Researcher: Our target is a DUF3892 domain-containing protein from Hyphomicrobiales, possibly just one domain of it. The site is mostly loops, with a little helix and strand, and the binder is an 85-residue minibinder.

Target sequence: MATYRIDCVHKPNRMSRHEHITDVGGPKPEGGRWRGKVENVVRSIENKQHRFYTQQGDSTAWVAVRKSPSGRKFIQTHADGVWTDNLLALDECST

Starting binder: SNYDMNTLEGIKKYAKDLVEFADEESEEHRKKGRSKKALRLLKKLRKLGKKHYKNPEKFREDEDLINKLLDELRKIEKELEAAAQ

Modeller: Every structure here is computed, and every gain, loss or unchanged result is likewise an estimate, with nothing measured.

Researcher: The first trial pairs Asp17Leu with Asp64Asn. The binder's Asp17, in helix 1, rests against target Met15, and its Asp64, in helix 3, sits near the like charge of target Glu19. Does the pair cost us any predicted binding?

Modeller: Yes, a great deal, and the starting design stays the running best. The variant has no reliable pose, so there are no new contacts to read, and this trial alone cannot separate the substitutions.

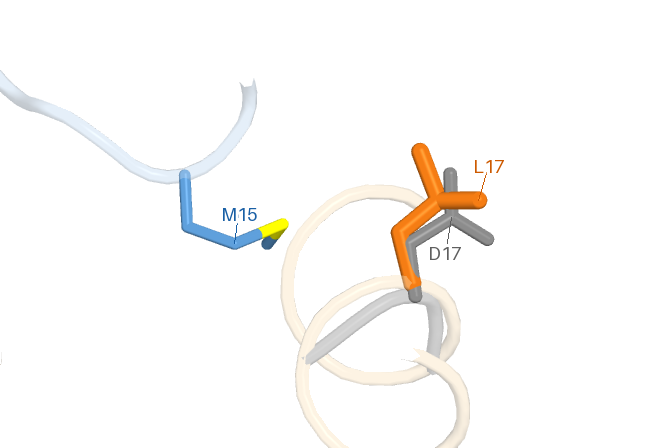
Asp17Leu beside target Met15, overlaid on the earlier pose, with the old side chain gray, the new one orange and target residues blue. Throughout, dashed lines are the polar contacts of just the one model drawn; the discussion ignores those that don't recur across predictions.

Researcher: Take Asp64Asn alone, removing that charge near target Glu19. Is the variant expected to hold on as well as before?

Modeller: Yes, about as well, so it is not adopted. Asn64 has no steady target contact, while binder Tyr3 adds a backbone hydrogen bond to target Ala89. The repulsion seems to matter little, which points to Asp17Leu as the likelier cause of the earlier loss.

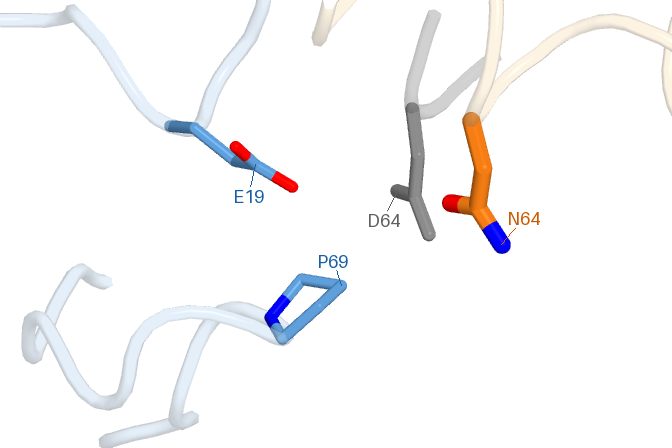
Asp64Asn with target Glu19 and Pro69.

Researcher: Next are Asn2Arg and Phe21Trp. Asn2, in the binder's N-terminal loop, touches target Ala89 and hydrogen-bonds to Asp91. Phe21, in helix 1, lies against target Asn13, Arg14 and Met15. Should this variant bind worse than the running best?

Modeller: No, it is predicted to bind better, and both substitutions carry forward. Arg2 lies along target Ala89, Leu90 and Asp91, forming a salt bridge with the last. Trp21 keeps the same partners, and binder Tyr3 now reaches Met15. The charge pair and the broader ring could each help.

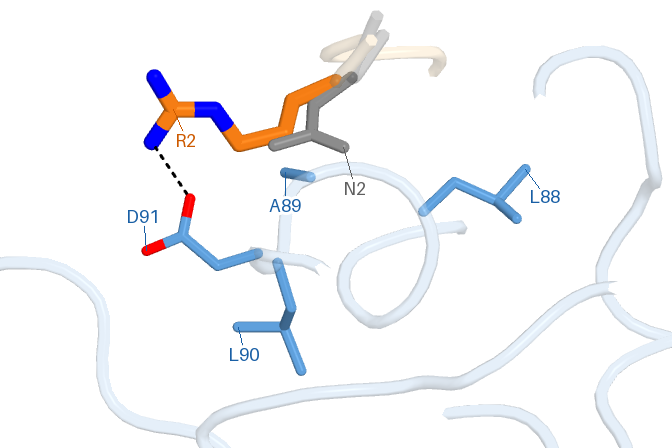
Asn2Arg with target Leu88, Ala89, Leu90 and Asp91.

Researcher: In helix 3, Phe59 leans on target Arg17, and Leu70 starts out against target Met15. Do Phe59Trp and Leu70Ala cost us binding?

Modeller: Yes, the predicted loss is large, and we keep neither. No dependable pose emerges. Tryptophan may crowd the space near Arg17, or alanine may leave a gap in the hydrophobic packing.

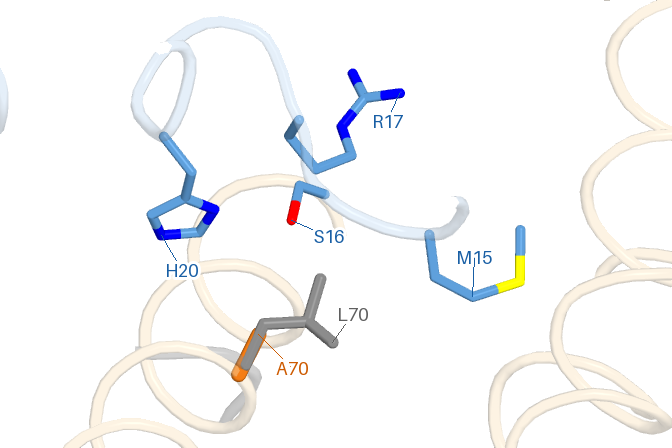
Leu70Ala overlaid on the earlier pose, with target Met15, Ser16, Arg17 and His20.

Researcher: Arg74, further along helix 3, touches target Pro12. Does the Arg74Met variant hold on as well?

Modeller: Yes, and even better in the prediction, so it becomes the running best. Met74 touches both Pro12 and His20 of the target, though binder Tyr3 loses Met15. This substitution stands alone and earns the credit. A flexible, nonpolar chain probably suits those rings better than a charged one.

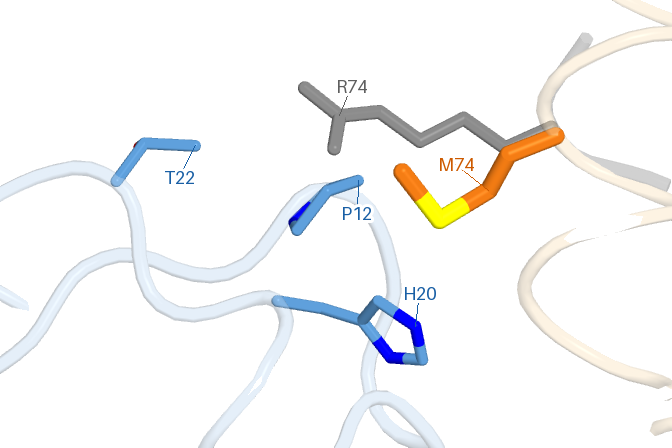
Arg74Met with target Pro12, His20 and Thr22.

Researcher: Now Lys44Arg and Asn67Asp. Lys44, in helix 2, has no lasting target contact. Asn67, in helix 3, hydrogen-bonds to target Arg17 and touches both it and Glu19. Should we expect worse binding?

Modeller: No, about the same is predicted, and the running best stands. Arg44 also stays clear of the target, and binder Asp71 gains contact with His20. Asp67 forms a salt bridge with Arg17 but brings negative charge close to Glu19, so attraction and repulsion may cancel.

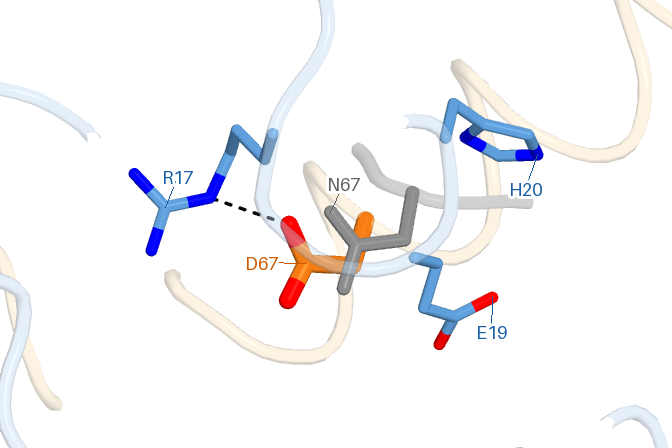
Asn67Asp with target Arg17, Glu19 and His20.

Researcher: Met5, in the N-terminal loop, lies against target Asp85 and Leu88, while Lys78 in helix 3 has no steady partner. Is there a cost to Met5Phe with Lys78Glu?

Modeller: No, predicted binding improves, and both are kept. Phe5 has the same partners, and Glu78 shows no steady contact at this stage. Binder Asp71 gains contact with His20, while Asn6 loses a hydrogen bond to target Asn86 and Asn67 stops packing against Arg17. The ring may cover Leu88 better, but the charge reversal could also contribute.

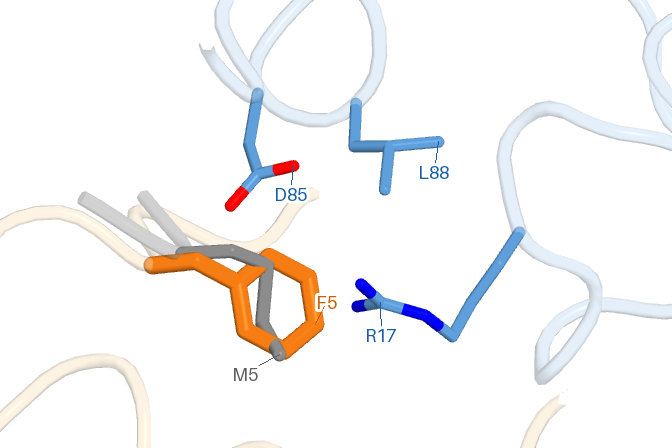
Met5Phe with target Arg17, Asp85 and Leu88.

Researcher: Neither Asp4 in that loop nor Lys16 in helix 1 steadily contacts the target. With Asp4Tyr and Lys16Arg, does the binder hold on as well?

Modeller: Yes, it is modelled to hold on better, and both carry forward. Tyr4 settles against target Ala89, while Arg16 finds no partner. Binder Arg2 loses touch with Leu90, and Asp71 loses a salt bridge to target Arg72. The added aromatic contact is a plausible reason, though it is not isolated.

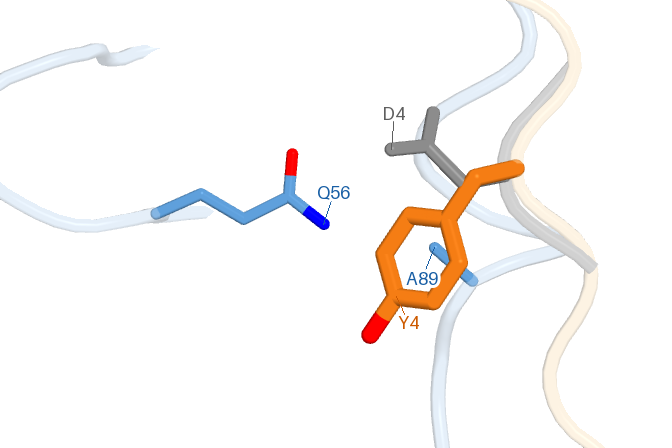
Asp4Tyr with target Gln56 and Ala89.

Researcher: Ala22 in helix 1 and Ala83 in helix 3 also lack steady target contacts. Should Ala22Val with Ala83Glu bind worse than the running best?

Modeller: No, the computed binding is better, making this the running best. Neither new side chain engages the target, so the contacts do not explain the gain.

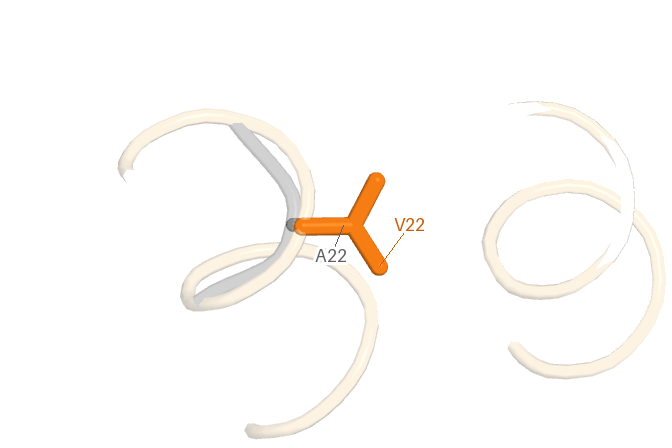
Ala22Val, with no target residue close enough to draw.

Researcher: Consider Asp17Ala with Ile66Asn. Binder Asp17 rests on target Met15, and Ile66 in helix 3 just grazes target Arg17. Do we lose anything?

Modeller: Yes, predicted binding falls sharply, with no trustworthy pose, and the pair is dropped. Alanine could remove support beside Met15, while a polar residue replacing isoleucine could unsettle the binder's own packing.

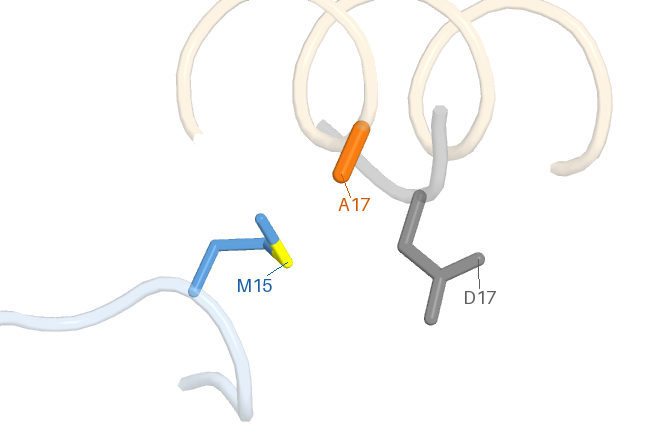
Asp17Ala with target Met15.

Researcher: What about Ser1Asp and Tyr3Trp? Ser1 brushes target Lys11, Arg14, Leu88 and Leu90. Tyr3 is back against Met15 and shares a backbone hydrogen bond with Leu88. Is the hold as good?

Modeller: No, it is predicted to be far weaker, so neither stays. Asp1 has no steady contact, and Trp3 only skims target Gln56 and Ala89. Binder Asn67 regains packing against Arg17, but Arg2 loses its salt bridge and Tyr4 loses Ala89. The whole N-terminal loop appears displaced, perhaps by the larger ring or the added charge.

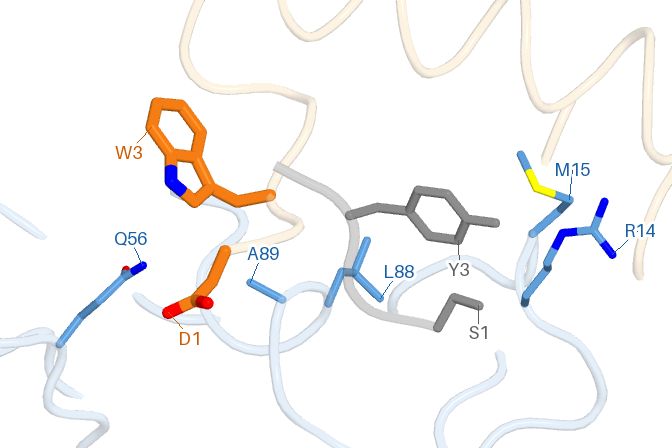
Tyr3Trp and Ser1Asp with target Arg14, Met15, Gln56, Leu88 and Ala89.

Researcher: Next come Trp21Phe and Met74Phe. Trp21 covers target Asn13, Arg14 and Met15, and Met74 meets Pro12 and His20. Should this bind worse?

Modeller: Yes, far worse by prediction, and the running best is unchanged. Phe21 keeps the same partners, but Phe74 trades Pro12 and His20 for Asn13. Binder Tyr3, Leu70 and Asp71 lose their packing against Met15, Arg17 and His20, respectively. A rigid ring at 74 may fit poorly, and the smaller ring at 21 may add to the loss.

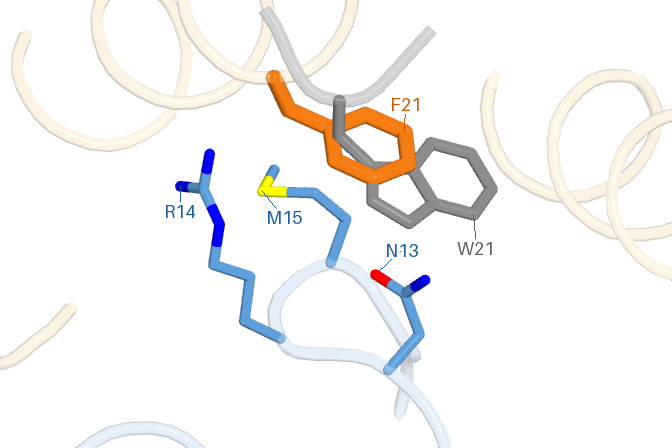
Trp21Phe with target Asn13, Arg14 and Met15.

Researcher: Suppose Met74Phe comes with Val19Met, leaving Trp21 in place. Val19, in helix 1, has no steady target contact. Does that cost binding?

Modeller: Yes, predicted binding drops, though less steeply, and we keep neither. Met19 finds no partner. Phe74 touches target Asn13, Ser16 and His20 but again misses Pro12. Binder Arg2 gains packing against Leu90 and Asp91, while Tyr3 loses Met15. Together these trials suggest a preference for methionine at 74 and tryptophan at 21, without isolating either.

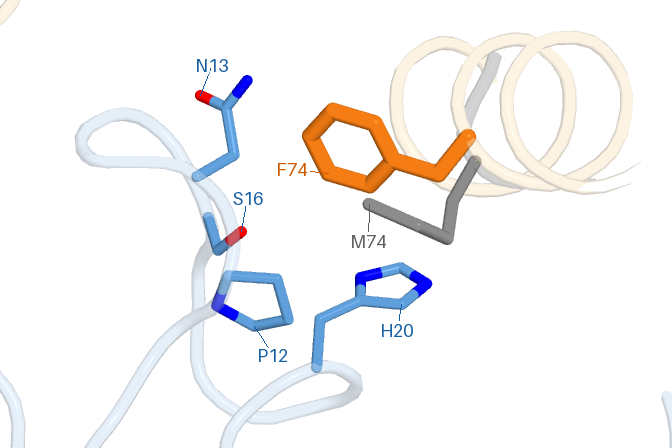
Met74Phe with target Pro12, Asn13, Ser16 and His20.

Researcher: Binder Arg2 touches target Ala89 and pairs with Asp91, while Glu24 in helix 1 forms a salt bridge with target Arg14. Does the Arg2Lys, Glu24Trp variant hold on as well?

Modeller: No, the modelled hold is much poorer, so it is set aside. Its pose is too uncertain to show contacts. Lysine preserves the positive charge, whereas tryptophan cannot form a salt bridge, so I suspect position 24 more, but that is an inference.

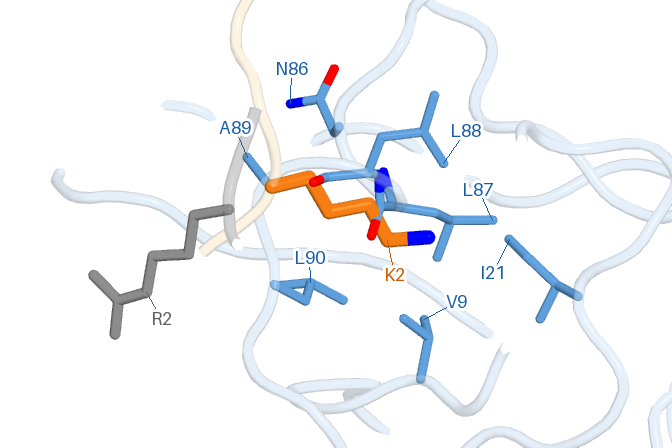
Arg2Lys overlaid on the earlier pose, with target Val9, Ile21, Asn86, Leu87, Leu88, Ala89 and Leu90.

Researcher: Now Asp17Ala with Glu78Ala. Binder Asp17 touches target Met15, and in the running best Glu78 has a salt bridge with target Arg72. Should binding be worse?

Modeller: Yes, it is expected to be much worse, and both original residues stay. Ala17 hardly reaches Met15, and Ala78 loses the bridge. Binder Tyr3 lets go of Met15 and Leu88, and Leu70 of Arg17. Every variant replacing Asp17 fares badly, suggesting it supports this region, although each carries a second substitution.

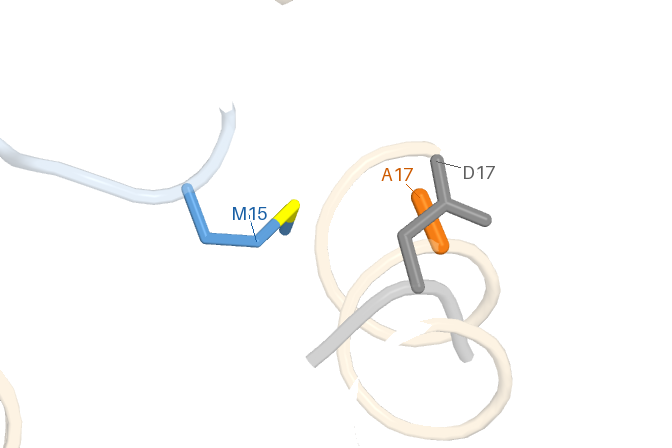
Asp17Ala with target Met15.

Researcher: Ser1 lightly touches the target around Lys11 and Leu88. Tyr14, in helix 1, hydrogen-bonds to the backbone of target Met15 and lies against Met15 and Arg17. Do Ser1Ile and Tyr14Ile cost us anything?

Modeller: Yes, the computed loss is large, with no convincing pose, so neither is kept. Isoleucine at 14 lacks both the hydroxyl and the flat ring, which could explain it, though bulk at position 1 may also interfere.

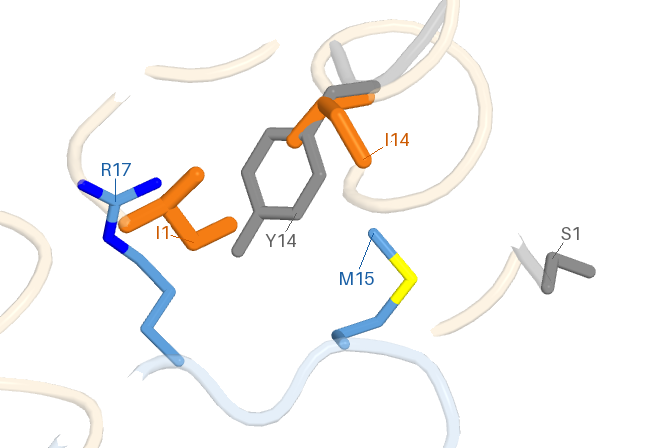
Tyr14Ile and Ser1Ile overlaid on the earlier pose, with target Met15 and Arg17.

Researcher: In helix 3, Phe59 leans on target Arg17. Asp71 touches and hydrogen-bonds to target His20, near the like charge of Glu19. With Phe59Tyr and Asp71Gly, is the hold as good?

Modeller: No, it is predicted to be far weaker, and the running best stands. Tyr59 hydrogen-bonds to Arg17 in place of packing against it, and binder Arg60 is no longer near that like charge. Gly71 scarcely meets His20. Losing the His20 hydrogen bond, loosening the helix with glycine or altering the ring's fit may outweigh those gains.

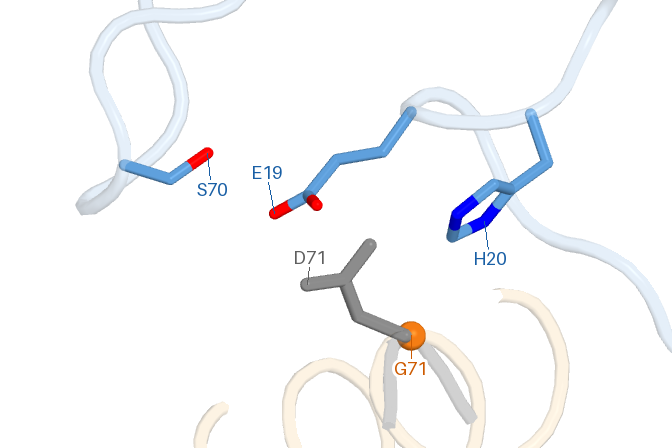
Asp71Gly with target Glu19, His20 and Ser70.

Researcher: Which design is best overall?

Modeller: The one carrying Asn2Arg, Asp4Tyr, Met5Phe, Lys16Arg, Phe21Trp, Ala22Val, Arg74Met, Lys78Glu and Ala83Glu. It is predicted to bind far better than the start, with a confidently modelled interface.

Final binder: SRYYFNTLEGIKKYARDLVEWVDEESEEHRKKGRSKKALRLLKKLRKLGKKHYKNPEKFREDEDLINKLLDELMKIEEELEAEAQ

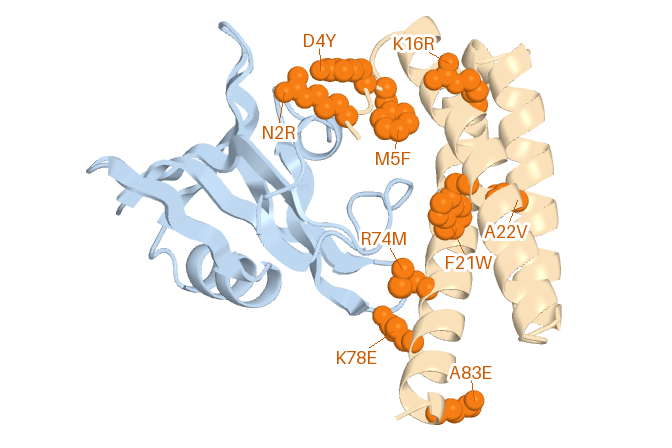
The whole final complex, with the target pale blue, the binder pale orange and side chains that differ from the start as orange spheres.

Researcher: So what does this target want from a binder?

Modeller: The predictions favor surrounding target Met15 with binder Tyr3, Tyr14, Asp17, Leu18 and a broad aromatic at 21. Target Arg17 sits against binder Phe59 and Leu70, with polar partners in Glu63 and Asn67. The binder's N-terminal loop does well with Tyr3 bonded to the backbone of target Leu88 and aromatics at 4 and 5 covering Ala89 and Leu88.

Around these, the favored design matches charges: binder Arg2 with target Asp91, Glu24 with Arg14, Arg60 with Asp85, and Glu78 with Arg72. Target His20 takes a hydrogen bond from binder Asp71, and the best-supported single choice is flexible, nonpolar Met74 against Pro12 and His20.

The predictions argue against replacing binder Asp17 or Tyr14, enlarging the rings at 3 or 59, putting phenylalanine at 74, or stripping side chains from 24, 70, 71 and 78 of their charge or packing, though all these warnings rest on paired substitutions. Adjusting charge near target Glu19, at binder 64 or 67, brings no predicted gain.